Side-chain swaps in an antibody Fv against a RelE/ParE family toxin

The target is a type II toxin-antitoxin system RelE/ParE family toxin from Eubacteriales, or possibly one domain of it.

Target sequence: MTYKIKYLPLAVQDLNDIARYLSGFYPKTARRVLKEMREKITKLGDTPRMCEVYALDPTYRKLVADQYLVFYHVNENIKVVEIHRVLRGSWNLPQYLE

Starting Fv, with the heavy (H:) and light (L:) chains each numbered sequentially: VH: QVQLQESGPGLVKPSETLSLTCTVSGGSISLTYYSWGWIRQPPGKGLEWIGSIQYRGSTDYNPSLKSRVTISVDTSKNQFSLKMNSMTAADTAVYYCARIGYGDPKNPDDLFSGYFDYWGQGTLVTVSS VL: QSALTQPPSVSGAPGQRVAISCTGSSANIGAGDGVHWYQQLPRTAPKLLIYGNNKRPSGVPDRFSGSQSGTSASLVITGLQPEDEADYFCQSADSSLRAYVFGTGTKVTVL

Co-folded model of the target and the binder:
Amino acid sequence: MTYKIKYLPLAVQDLNDIARYLSGFYPKTARRVLKEMREKITKLGDTPRMCEVYALDPTYRKLVADQYLVFYHVNENIKVVEIHRVLRGSWNLPQYLE
Amino acid sequence: QVQLQESGPGLVKPSETLSLTCTVSGGSISLTYYSWGWIRQPPGKGLEWIGSIQYRGSTDYNPSLKSRVTISVDTSKNQFSLKMNSMTAADTAVYYCARIGYGDPKNPDDLFSGYFDYWGQGTLVTVSS
Amino acid sequence: QSALTQPPSVSGAPGQRVAISCTGSSANIGAGDGVHWYQQLPRTAPKLLIYGNNKRPSGVPDRFSGSQSGTSASLVITGLQPEDEADYFCQSADSSLRAYVFGTGTKVTVL
Repeated sequence: MTYKIKYLPLAVQDLNDIARYLSGFYPKTARRVLKEMREKITKLGDTPRMCEVYALDPTYRKLVADQYLVFYHVNENIKVVEIHRVLRGSWNLPQYLE
Repeated sequence: QVQLQESGPGLVKPSETLSLTCTVSGGSISLTYYSWGWIRQPPGKGLEWIGSIQYRGSTDYNPSLKSRVTISVDTSKNQFSLKMNSMTAADTAVYYCARIGYGDPKNPDDLFSGYFDYWGQGTLVTVSS
Repeated sequence: QSALTQPPSVSGAPGQRVAISCTGSSANIGAGDGVHWYQQLPRTAPKLLIYGNNKRPSGVPDRFSGSQSGTSASLVITGLQPEDEADYFCQSADSSLRAYVFGTGTKVTVL
């Protein structure tokens, strides 16, 4: 059974911000990072619980992708991996996960 | 259909601070895929990028100007602004605001370095005593 | 201050072909990240003419074309018209400076 991947609106916005930030001066890096991140997120459909829970808020699991962190929930009732945020690892993360 | 318009004083005294505002209409400054930039052109000369800002406040500045430039955004007014300190005669130029695009985020093979797809009409700033 | 090098001027008669070179380095054009071109008609703001080396925005005639190879780019105007008399600027990102850099500009004169 493969879970569906759903990107929530803030995660879509985060991805667009990353594309804009990287593409401005480093579009080849943007292309690589976004493709690799998409591949890792897609794998969550087959193994939705492979990543550790986020210690500061255990409702999230945390996927590492380059310098970015993908925060997601597993909705077991409807078999969906919900992508909530994609944030830089260097940020003060609690203020973005509200 | 997006339009940008610069506003601010046309005359600035040496050593004083230039303050310009760009008003965006026909579109939202909060569109997540665009950035917003300032470019200047001394009379009869070429173009120089000053800096840019994303709607959440992240900035990039030309290294040659960075020490005296601040760009800010006010999403509630659909505006972004330029402050440039310590103006001299060499800073006399037409100042443009512009929108920055990067290609199509839905197709990573069509991502490019930033380009200026819509420009304001420009405003001449003269630095004179 | 880094700039991309363009010839100061080129000219042609109506209907002719003109080409404008834009020369940079491995840190800008040579990175293959896209070269963009702007047309500036007299006393007006620049207008995006070509982006991503060879792509035309809606409304730009197909007699304008661009290409990039190595550390250089080229804008070609075929079927030159009197209204093409303008300044043309190339532009690229420069990864070593983390900046956008413009070419020195080329004035196209229609004879």

All structures and binding effects described here come from computation rather than experiment.

1. The first variant is H:p.Thr32Tyr + H:p.Pro108Asp, in CDR-H1 and CDR-H3. The starting design has no reliable placement on the target, so neither original residue has a known contact. Computed binding stays about level. With an added aromatic ring and an acid in place of proline, the Fv still finds no definite site, and the starting design remains the running best.

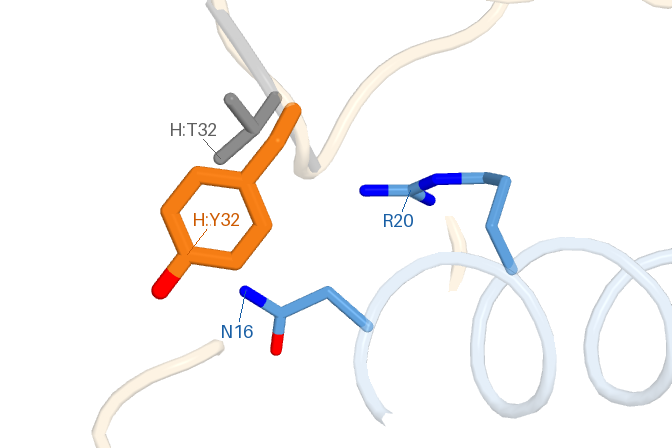
H:p.Thr32Tyr near target Asn16 and Arg20, with the old binder overlaid on the new pose; in close-ups the old side chain is gray, the new one orange and target residues blue. The close-ups each come from a single predicted structure, whose polar contacts are dashed; some don't hold up in repeat predictions, and the text doesn't count them.

2. H:p.Tyr102Arg + L:p.Asp33Glu + L:p.Tyr100Ser alters CDR-H3, CDR-L1 and CDR-L3, again at residues with no assignable partners. The variant is less likely to bind, by the model. Its placement is also uncertain, so the loss of two aromatic side chains is only a possible cause.

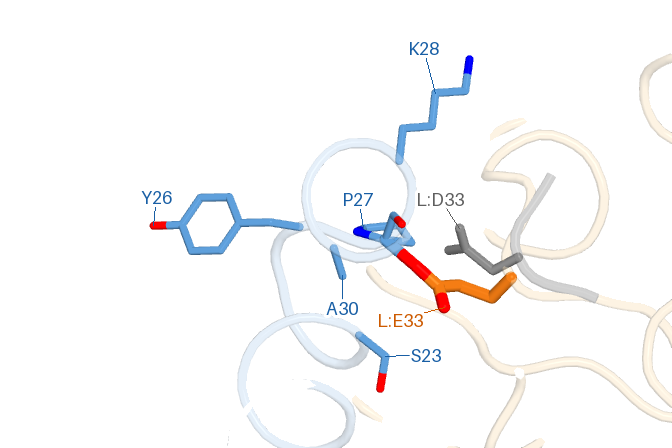
L:p.Asp33Glu with target Ser23, Tyr26, Pro27, Lys28 and Ala30, the old binder overlaid on the new pose.

3. L:p.Arg98Val replaces a long, positive CDR-L3 side chain, whose contacts are unknown, with a short hydrophobic one. Predicted binding is essentially unchanged. No dependable complex emerges, so the result says little about what this position prefers.

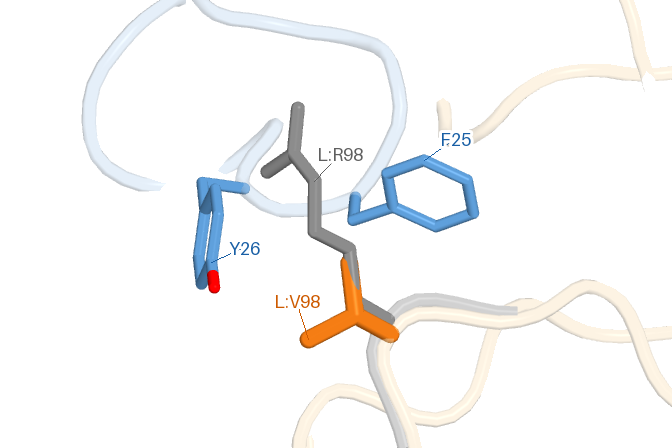
L:p.Arg98Val beside target Phe25 and Tyr26, the old binder overlaid on the new pose.

4. H:p.Ser35Asn + H:p.Tyr102Lys puts an amide in CDR-H1 and a positive charge in CDR-H3, where neither old residue has an established partner. The variant performs much like the running best in silico. Its binding site remains unresolved, and the swaps are not kept.

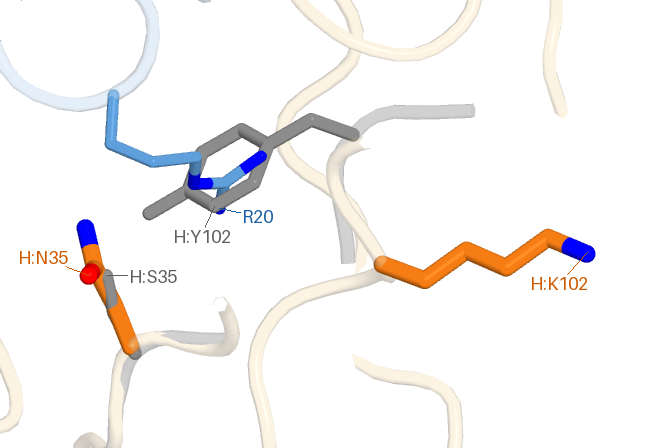
H:p.Tyr102Lys and H:p.Ser35Asn with target Arg20, the old binder overlaid on the new pose.

5. H:p.Gln54Trp + H:p.Asp60Tyr + L:p.Tyr100Trp brings larger aromatic side chains to CDR-H2 and CDR-L3, at positions with no defined contacts. The combination is predicted to weaken binding. Aromatic rings often anchor antibody interfaces, but these yield no credible pose, leaving no contacts to explain the decline.

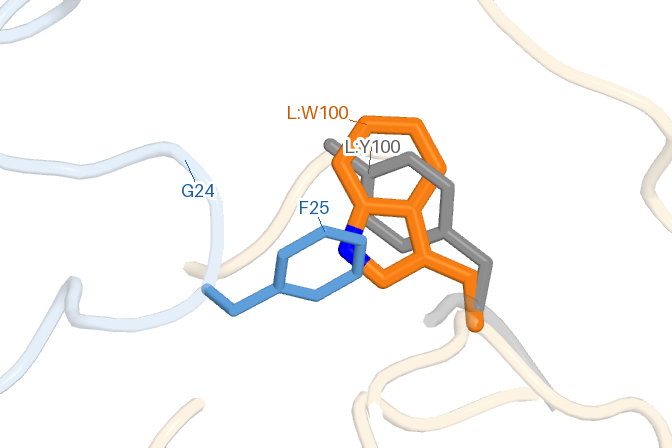
L:p.Tyr100Trp beside target Gly24 and Phe25, the old binder overlaid on the new pose.

6. H:p.Gly114Ala + L:p.Ala93Tyr + L:p.Tyr100Arg enlarges two small residues in CDR-H3 and CDR-L3 and exchanges a ring for a charge. What the old residues touch in the starting design is unknown. Computed binding goes down. The complex is still too uncertain to attribute this to any one swap.

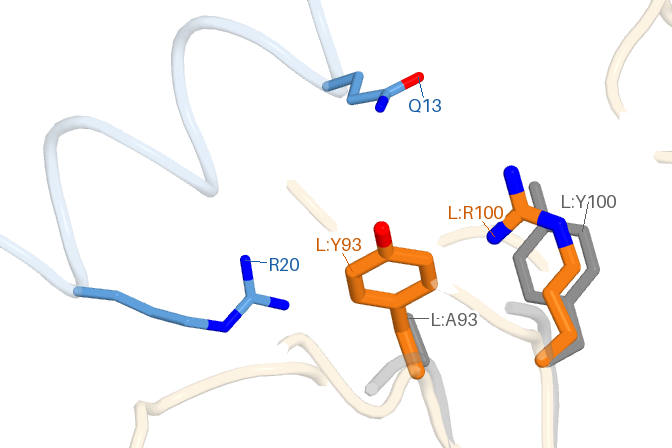
L:p.Ala93Tyr and L:p.Tyr100Arg with target Gln13 and Arg20, the old binder overlaid on the new pose.

7. H:p.Phe112Val + H:p.Ser113Ala trims two adjacent CDR-H3 residues, neither with a known partner. The pair is predicted to strengthen binding greatly, and the variant becomes the running best. The Fv now has a well-defined pose, in which H:Ala113 rests against target Pro27 and H:Val112 grazes Ser23 and Pro27. Removing a bulky ring and a hydroxyl may let the loop settle against the nonpolar proline, although the contributions of the two swaps cannot be separated.

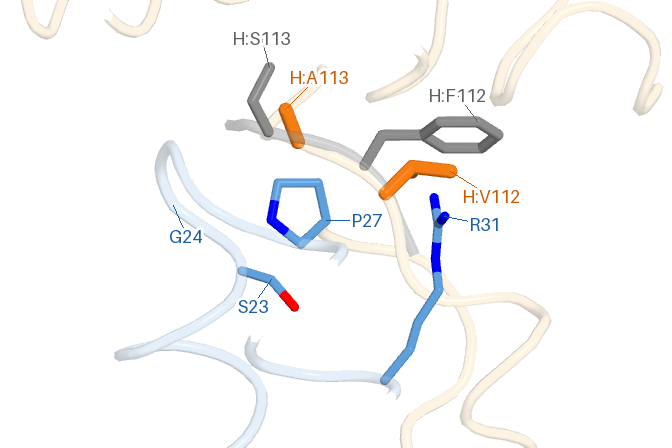
H:p.Ser113Ala and H:p.Phe112Val with target Ser23, Gly24, Pro27 and Arg31.

8. Next comes H:p.Tyr33Met + L:p.Ser95Ala + L:p.Arg98Asn. In CDR-H1, H:Tyr33 lies against target Asn16 and Ala19; in CDR-L3, L:Ser95 brushes Phe25 and Tyr26, and L:Arg98 leans on Phe25. The variant underperforms in silico. H:Met33 only skims target Arg20 and L:Ala95 only skims Tyr26, while L:Asn98 keeps the Phe25 contact and hydrogen-bonds to Tyr26. The new bond may be too little to make up for the lost tyrosine packing.

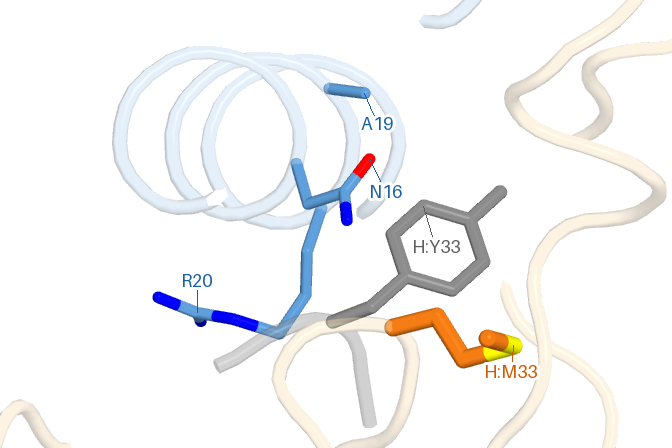
H:p.Tyr33Met with target Asn16, Ala19 and Arg20.

9. H:p.Asp60Asn + H:p.Pro108Gly changes a CDR-H2 residue that contacts target Phe25 and a CDR-H3 residue that sits against Leu34 and Lys35. Computed binding goes down sharply, and the defined pose is lost. Glycine removes both the packing surface and the rigidity of proline, which could unsettle the loop. Neutralizing H:Asp60 may matter as well.

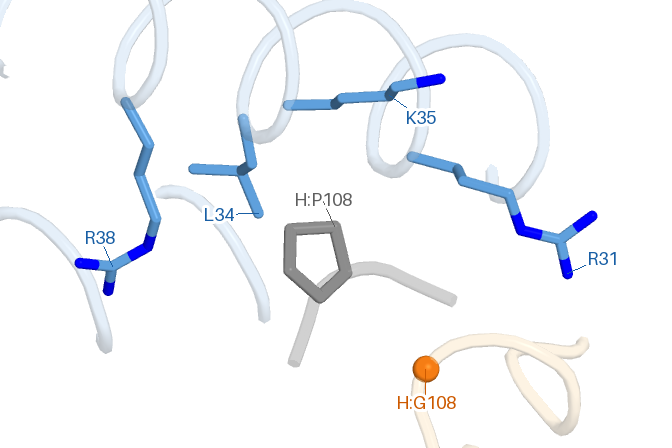
H:p.Pro108Gly with target Arg31, Leu34, Lys35 and Arg38.

10. H:p.Tyr102Ser + H:p.Asp109Phe lies entirely in CDR-H3. H:Tyr102 covers target Arg20, Ser23 and Gly24, and H:Asp109 forms a salt bridge with Lys35. The variant is far less likely to bind, by the model, and can no longer be placed reliably. Serine is probably too small to cover the surface under the tyrosine, and phenylalanine cannot pair with the lysine's charge.

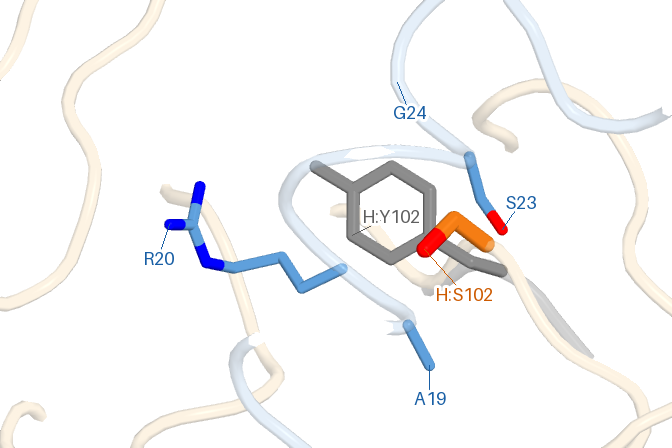
H:p.Tyr102Ser with target Ala19, Arg20, Ser23 and Gly24, the variant overlaid on the earlier design's pose.

11. H:p.Tyr102Phe removes only the hydroxyl from the ring that lies over target Arg20, Ser23 and Gly24. This swap is expected to reduce affinity. Phenylalanine touches the same residues, but H:Leu111 loses its contact with target Ala19. No hydrogen bond to the target accounts for the preference for tyrosine; its hydroxyl may instead help position the loop.

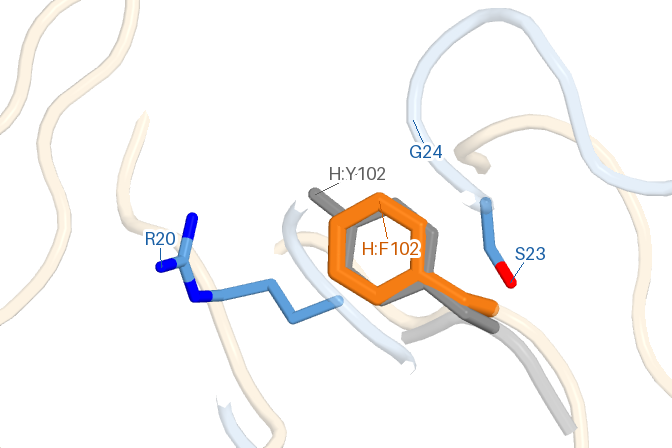
H:p.Tyr102Phe with target Arg20, Ser23 and Gly24.

12. H:p.Thr32Asp + L:p.Tyr100Phe alters two hydroxyl-bearing residues. H:Thr32 hydrogen-bonds to the backbone of target Gln13, touches Asp17 and bonds to Arg20 through its own backbone. L:Tyr100 hydrogen-bonds to the backbone of target Gly24 and contacts Phe25. Computed binding falls. H:Asp32 retains the Arg20 bond but moves to target Asn16, where it packs and hydrogen-bonds, while L:Phe100 lies on Gly24 and Phe25 without a hydrogen bond. H:Tyr33 and H:Leu111 also lose target Ala19, and H:Ala113 loses Pro27. Repulsion between the new acid and target Asp17 could contribute to this looser fit.

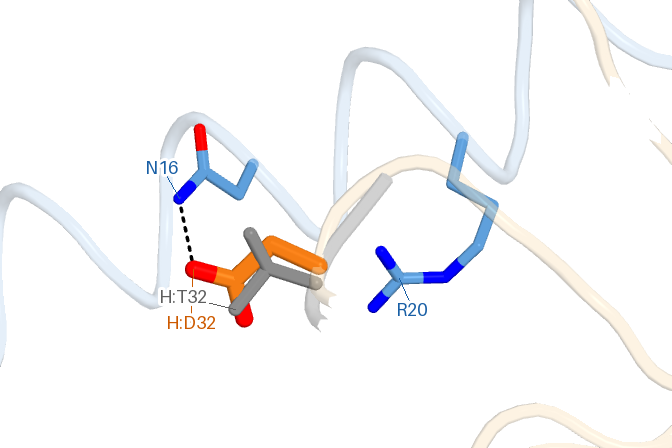
H:p.Thr32Asp with target Asn16 and Arg20, the old binder overlaid on the new pose.

13. H:p.Tyr33Gln + H:p.Leu111Gln introduces two polar amides. H:Tyr33 rests on target Asn16 and Ala19, while H:Leu111, in CDR-H3, contacts Ala19 and Ala30 and makes a backbone hydrogen bond to Arg31. The variant is predicted to weaken binding severely. H:Gln33 is left in glancing contact with target Asn16 and Arg20. H:Gln111 keeps the backbone bond, adds a hydrogen bond to Ser23 and lies against Ala30, Arg31 and Leu34. Elsewhere, H:Arg56 gains a hydrogen bond to target Gln13, but the H:Thr32 contact with Asp17 and the H:Asp109 salt bridge disappear. Burying an amide on a largely nonpolar patch may cost more than the new bonds return, though the loss of H:Tyr33 could also be responsible.

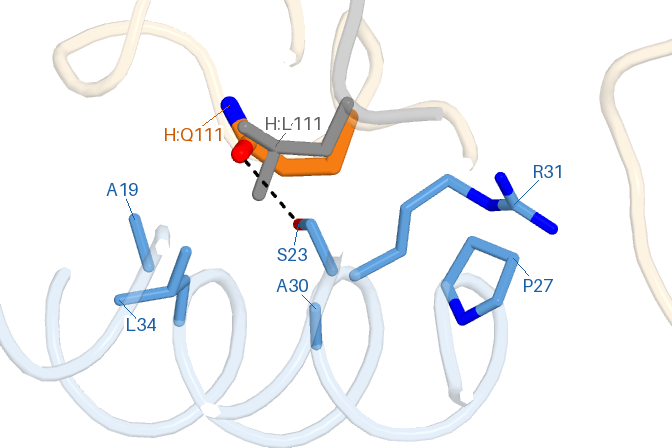
H:p.Leu111Gln with target Ala19, Ser23, Pro27, Ala30, Arg31 and Leu34.

14. H:p.Tyr102Ser + H:p.Asp109Ser replaces both the ring over target Arg20, Ser23 and Gly24 and the acid paired with Lys35 with serine. The variant underperforms heavily in silico and has no trustworthy pose. Since a small and a large residue at H:109 give similar results alongside H:Ser102, the missing tyrosine is a likely cause, although both variants also remove the salt bridge.

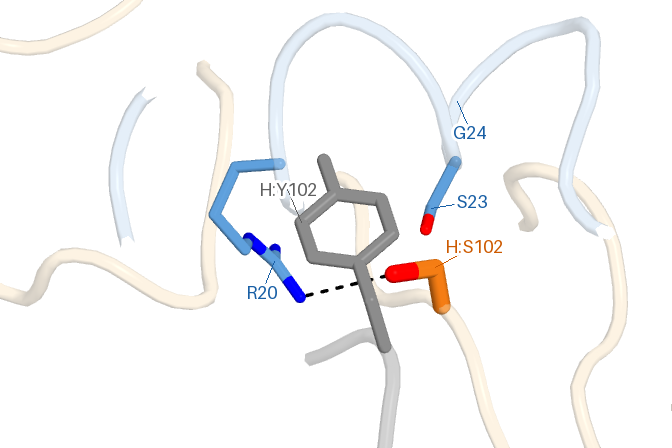
H:p.Tyr102Ser with target Arg20, Ser23 and Gly24.

15. H:p.Gln54Tyr + H:p.Asp109Gly + H:p.Leu111Phe spans CDR-H2 and CDR-H3. H:Gln54 touches target Arg20, H:Asp109 pairs with Lys35, and H:Leu111 contacts Ala19 and Ala30 while its backbone bonds to Arg31. The combination is expected to enhance affinity and becomes the running best. H:Tyr54 spans target Asp17 and Arg20, H:Phe111 spreads over Ser23, Pro27, Ala30, Arg31 and Leu34, and H:Gly109 just reaches Arg31. H:Arg56 now packs against and hydrogen-bonds to target Gln13, H:Thr32 shifts from Asp17 to Asn16, and H:Tyr33 leaves Asn16 and Ala19. Broader aromatic packing plausibly drives the gain, but no swap is isolated. The Lys35 salt bridge is evidently dispensable in this setting.

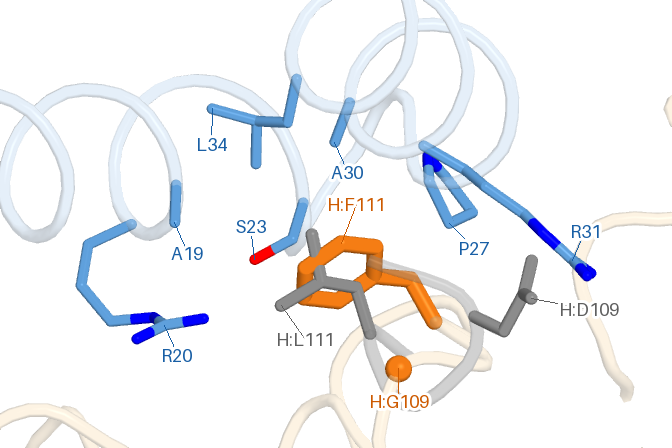
H:p.Leu111Phe and H:p.Asp109Gly with target Ala19, Arg20, Ser23, Pro27, Ala30, Arg31 and Leu34.

16. L:p.Ser95Leu + L:p.Tyr100Phe makes CDR-L3 more hydrophobic. In the running best, L:Ser95 contacts target Tyr26 and hydrogen-bonds to it through the backbone, and L:Tyr100 lies against Gly24 and Phe25. Computed binding drops steeply. Both new residues preserve those interactions, and the variant even gains a hydrogen bond from H:Tyr54 to target Asp17 and a contact between H:Ala113 and Pro27. The contacts therefore do not explain the loss.

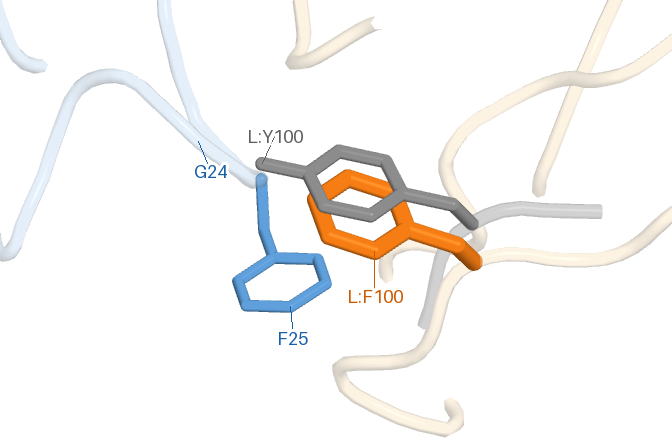
L:p.Tyr100Phe with target Gly24 and Phe25.

17. H:p.Ser58Leu enlarges a CDR-H2 residue that makes no consistent contact with the target. The variant is more likely to bind, by the model, and becomes the running best. Leucine reaches target Arg20 and Tyr21, probably because its nonpolar branch can fill space beside the arginine's aliphatic stem and the tyrosine ring. As the only swap, it can be credited with the gain.

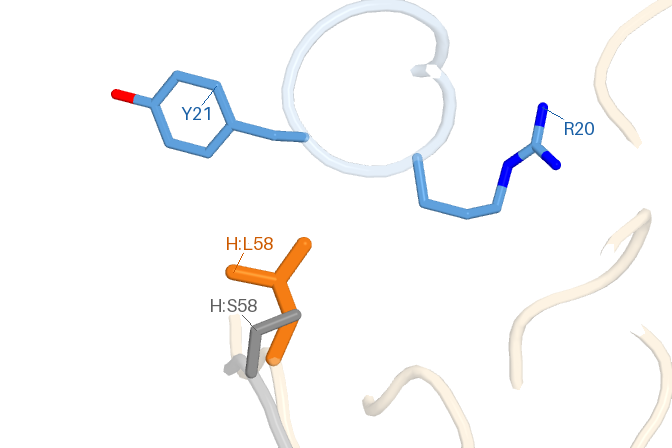
H:p.Ser58Leu with target Arg20 and Tyr21.

The best design overall is variant 17, which carries H:p.Gln54Tyr + H:p.Ser58Leu + H:p.Asp109Gly + H:p.Leu111Phe + H:p.Phe112Val + H:p.Ser113Ala and an unchanged light chain. It far outperforms the starting design in silico, and its interface is modelled with confidence.

Final sequence: VH: QVQLQESGPGLVKPSETLSLTCTVSGGSISLTYYSWGWIRQPPGKGLEWIGSIYYRGLTDYNPSLKSRVTISVDTSKNQFSLKMNSMTAADTAVYYCARIGYGDPKNPGDFVAGYFDYWGQGTLVTVSS VL: QSALTQPPSVSGAPGQRVAISCTGSSANIGAGDGVHWYQQLPRTAPKLLIYGNNKRPSGVPDRFSGSQSGTSASLVITGLQPEDEADYFCQSADSSLRAYVFGTGTKVTVL

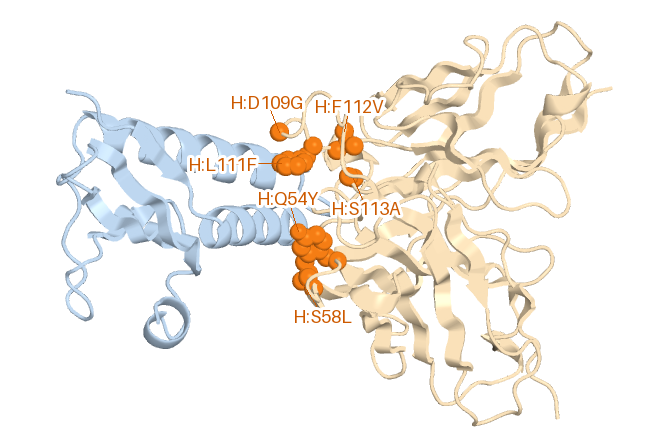
The whole final complex, with the target pale blue, the binder pale orange and the side chains that differ from the start shown as orange spheres.

The predictions favor a binder that covers the target's helical stretch from Gln13 to Ser23, the loop from Gly24 to Tyr26, and the helix that follows. Around target Arg20 they favor large packing residues: tyrosine at H:102, leucine at H:58 and, less certainly, tyrosine at H:54. Across target Pro27, Ala30 and Leu34, the favored arrangement is a hydrophobic ring at H:111 followed by compact nonpolar residues at H:112 and H:113. Complementary charges flank this packing, with H:Arg56 meeting target Asp17 and H:Asp110 meeting Arg31.

At the target loop, Phe25 is surrounded by H:Trp49, H:Asp60, L:Ala93, L:Arg98 and L:Tyr100, while Tyr26 meets L:Ser95 and L:Arg98. Backbone hydrogen bonds from H:Thr32, H:Phe111, H:Gly114 and L:Ala31 reach target Arg20, Arg31, Gly24 and Lys28, respectively.

The predictions argue against replacing H:Tyr102, even with phenylalanine. On the weaker evidence of combined swaps, they also disfavor replacing L:Tyr100, H:Tyr33 or H:Asp60, and placing aspartate at H:32, glutamine at H:111, glycine at H:108 or leucine at L:95. Overall, they favor well-fitted nonpolar and aromatic packing, and an added hydrogen bond is not by itself a sign of better predicted binding.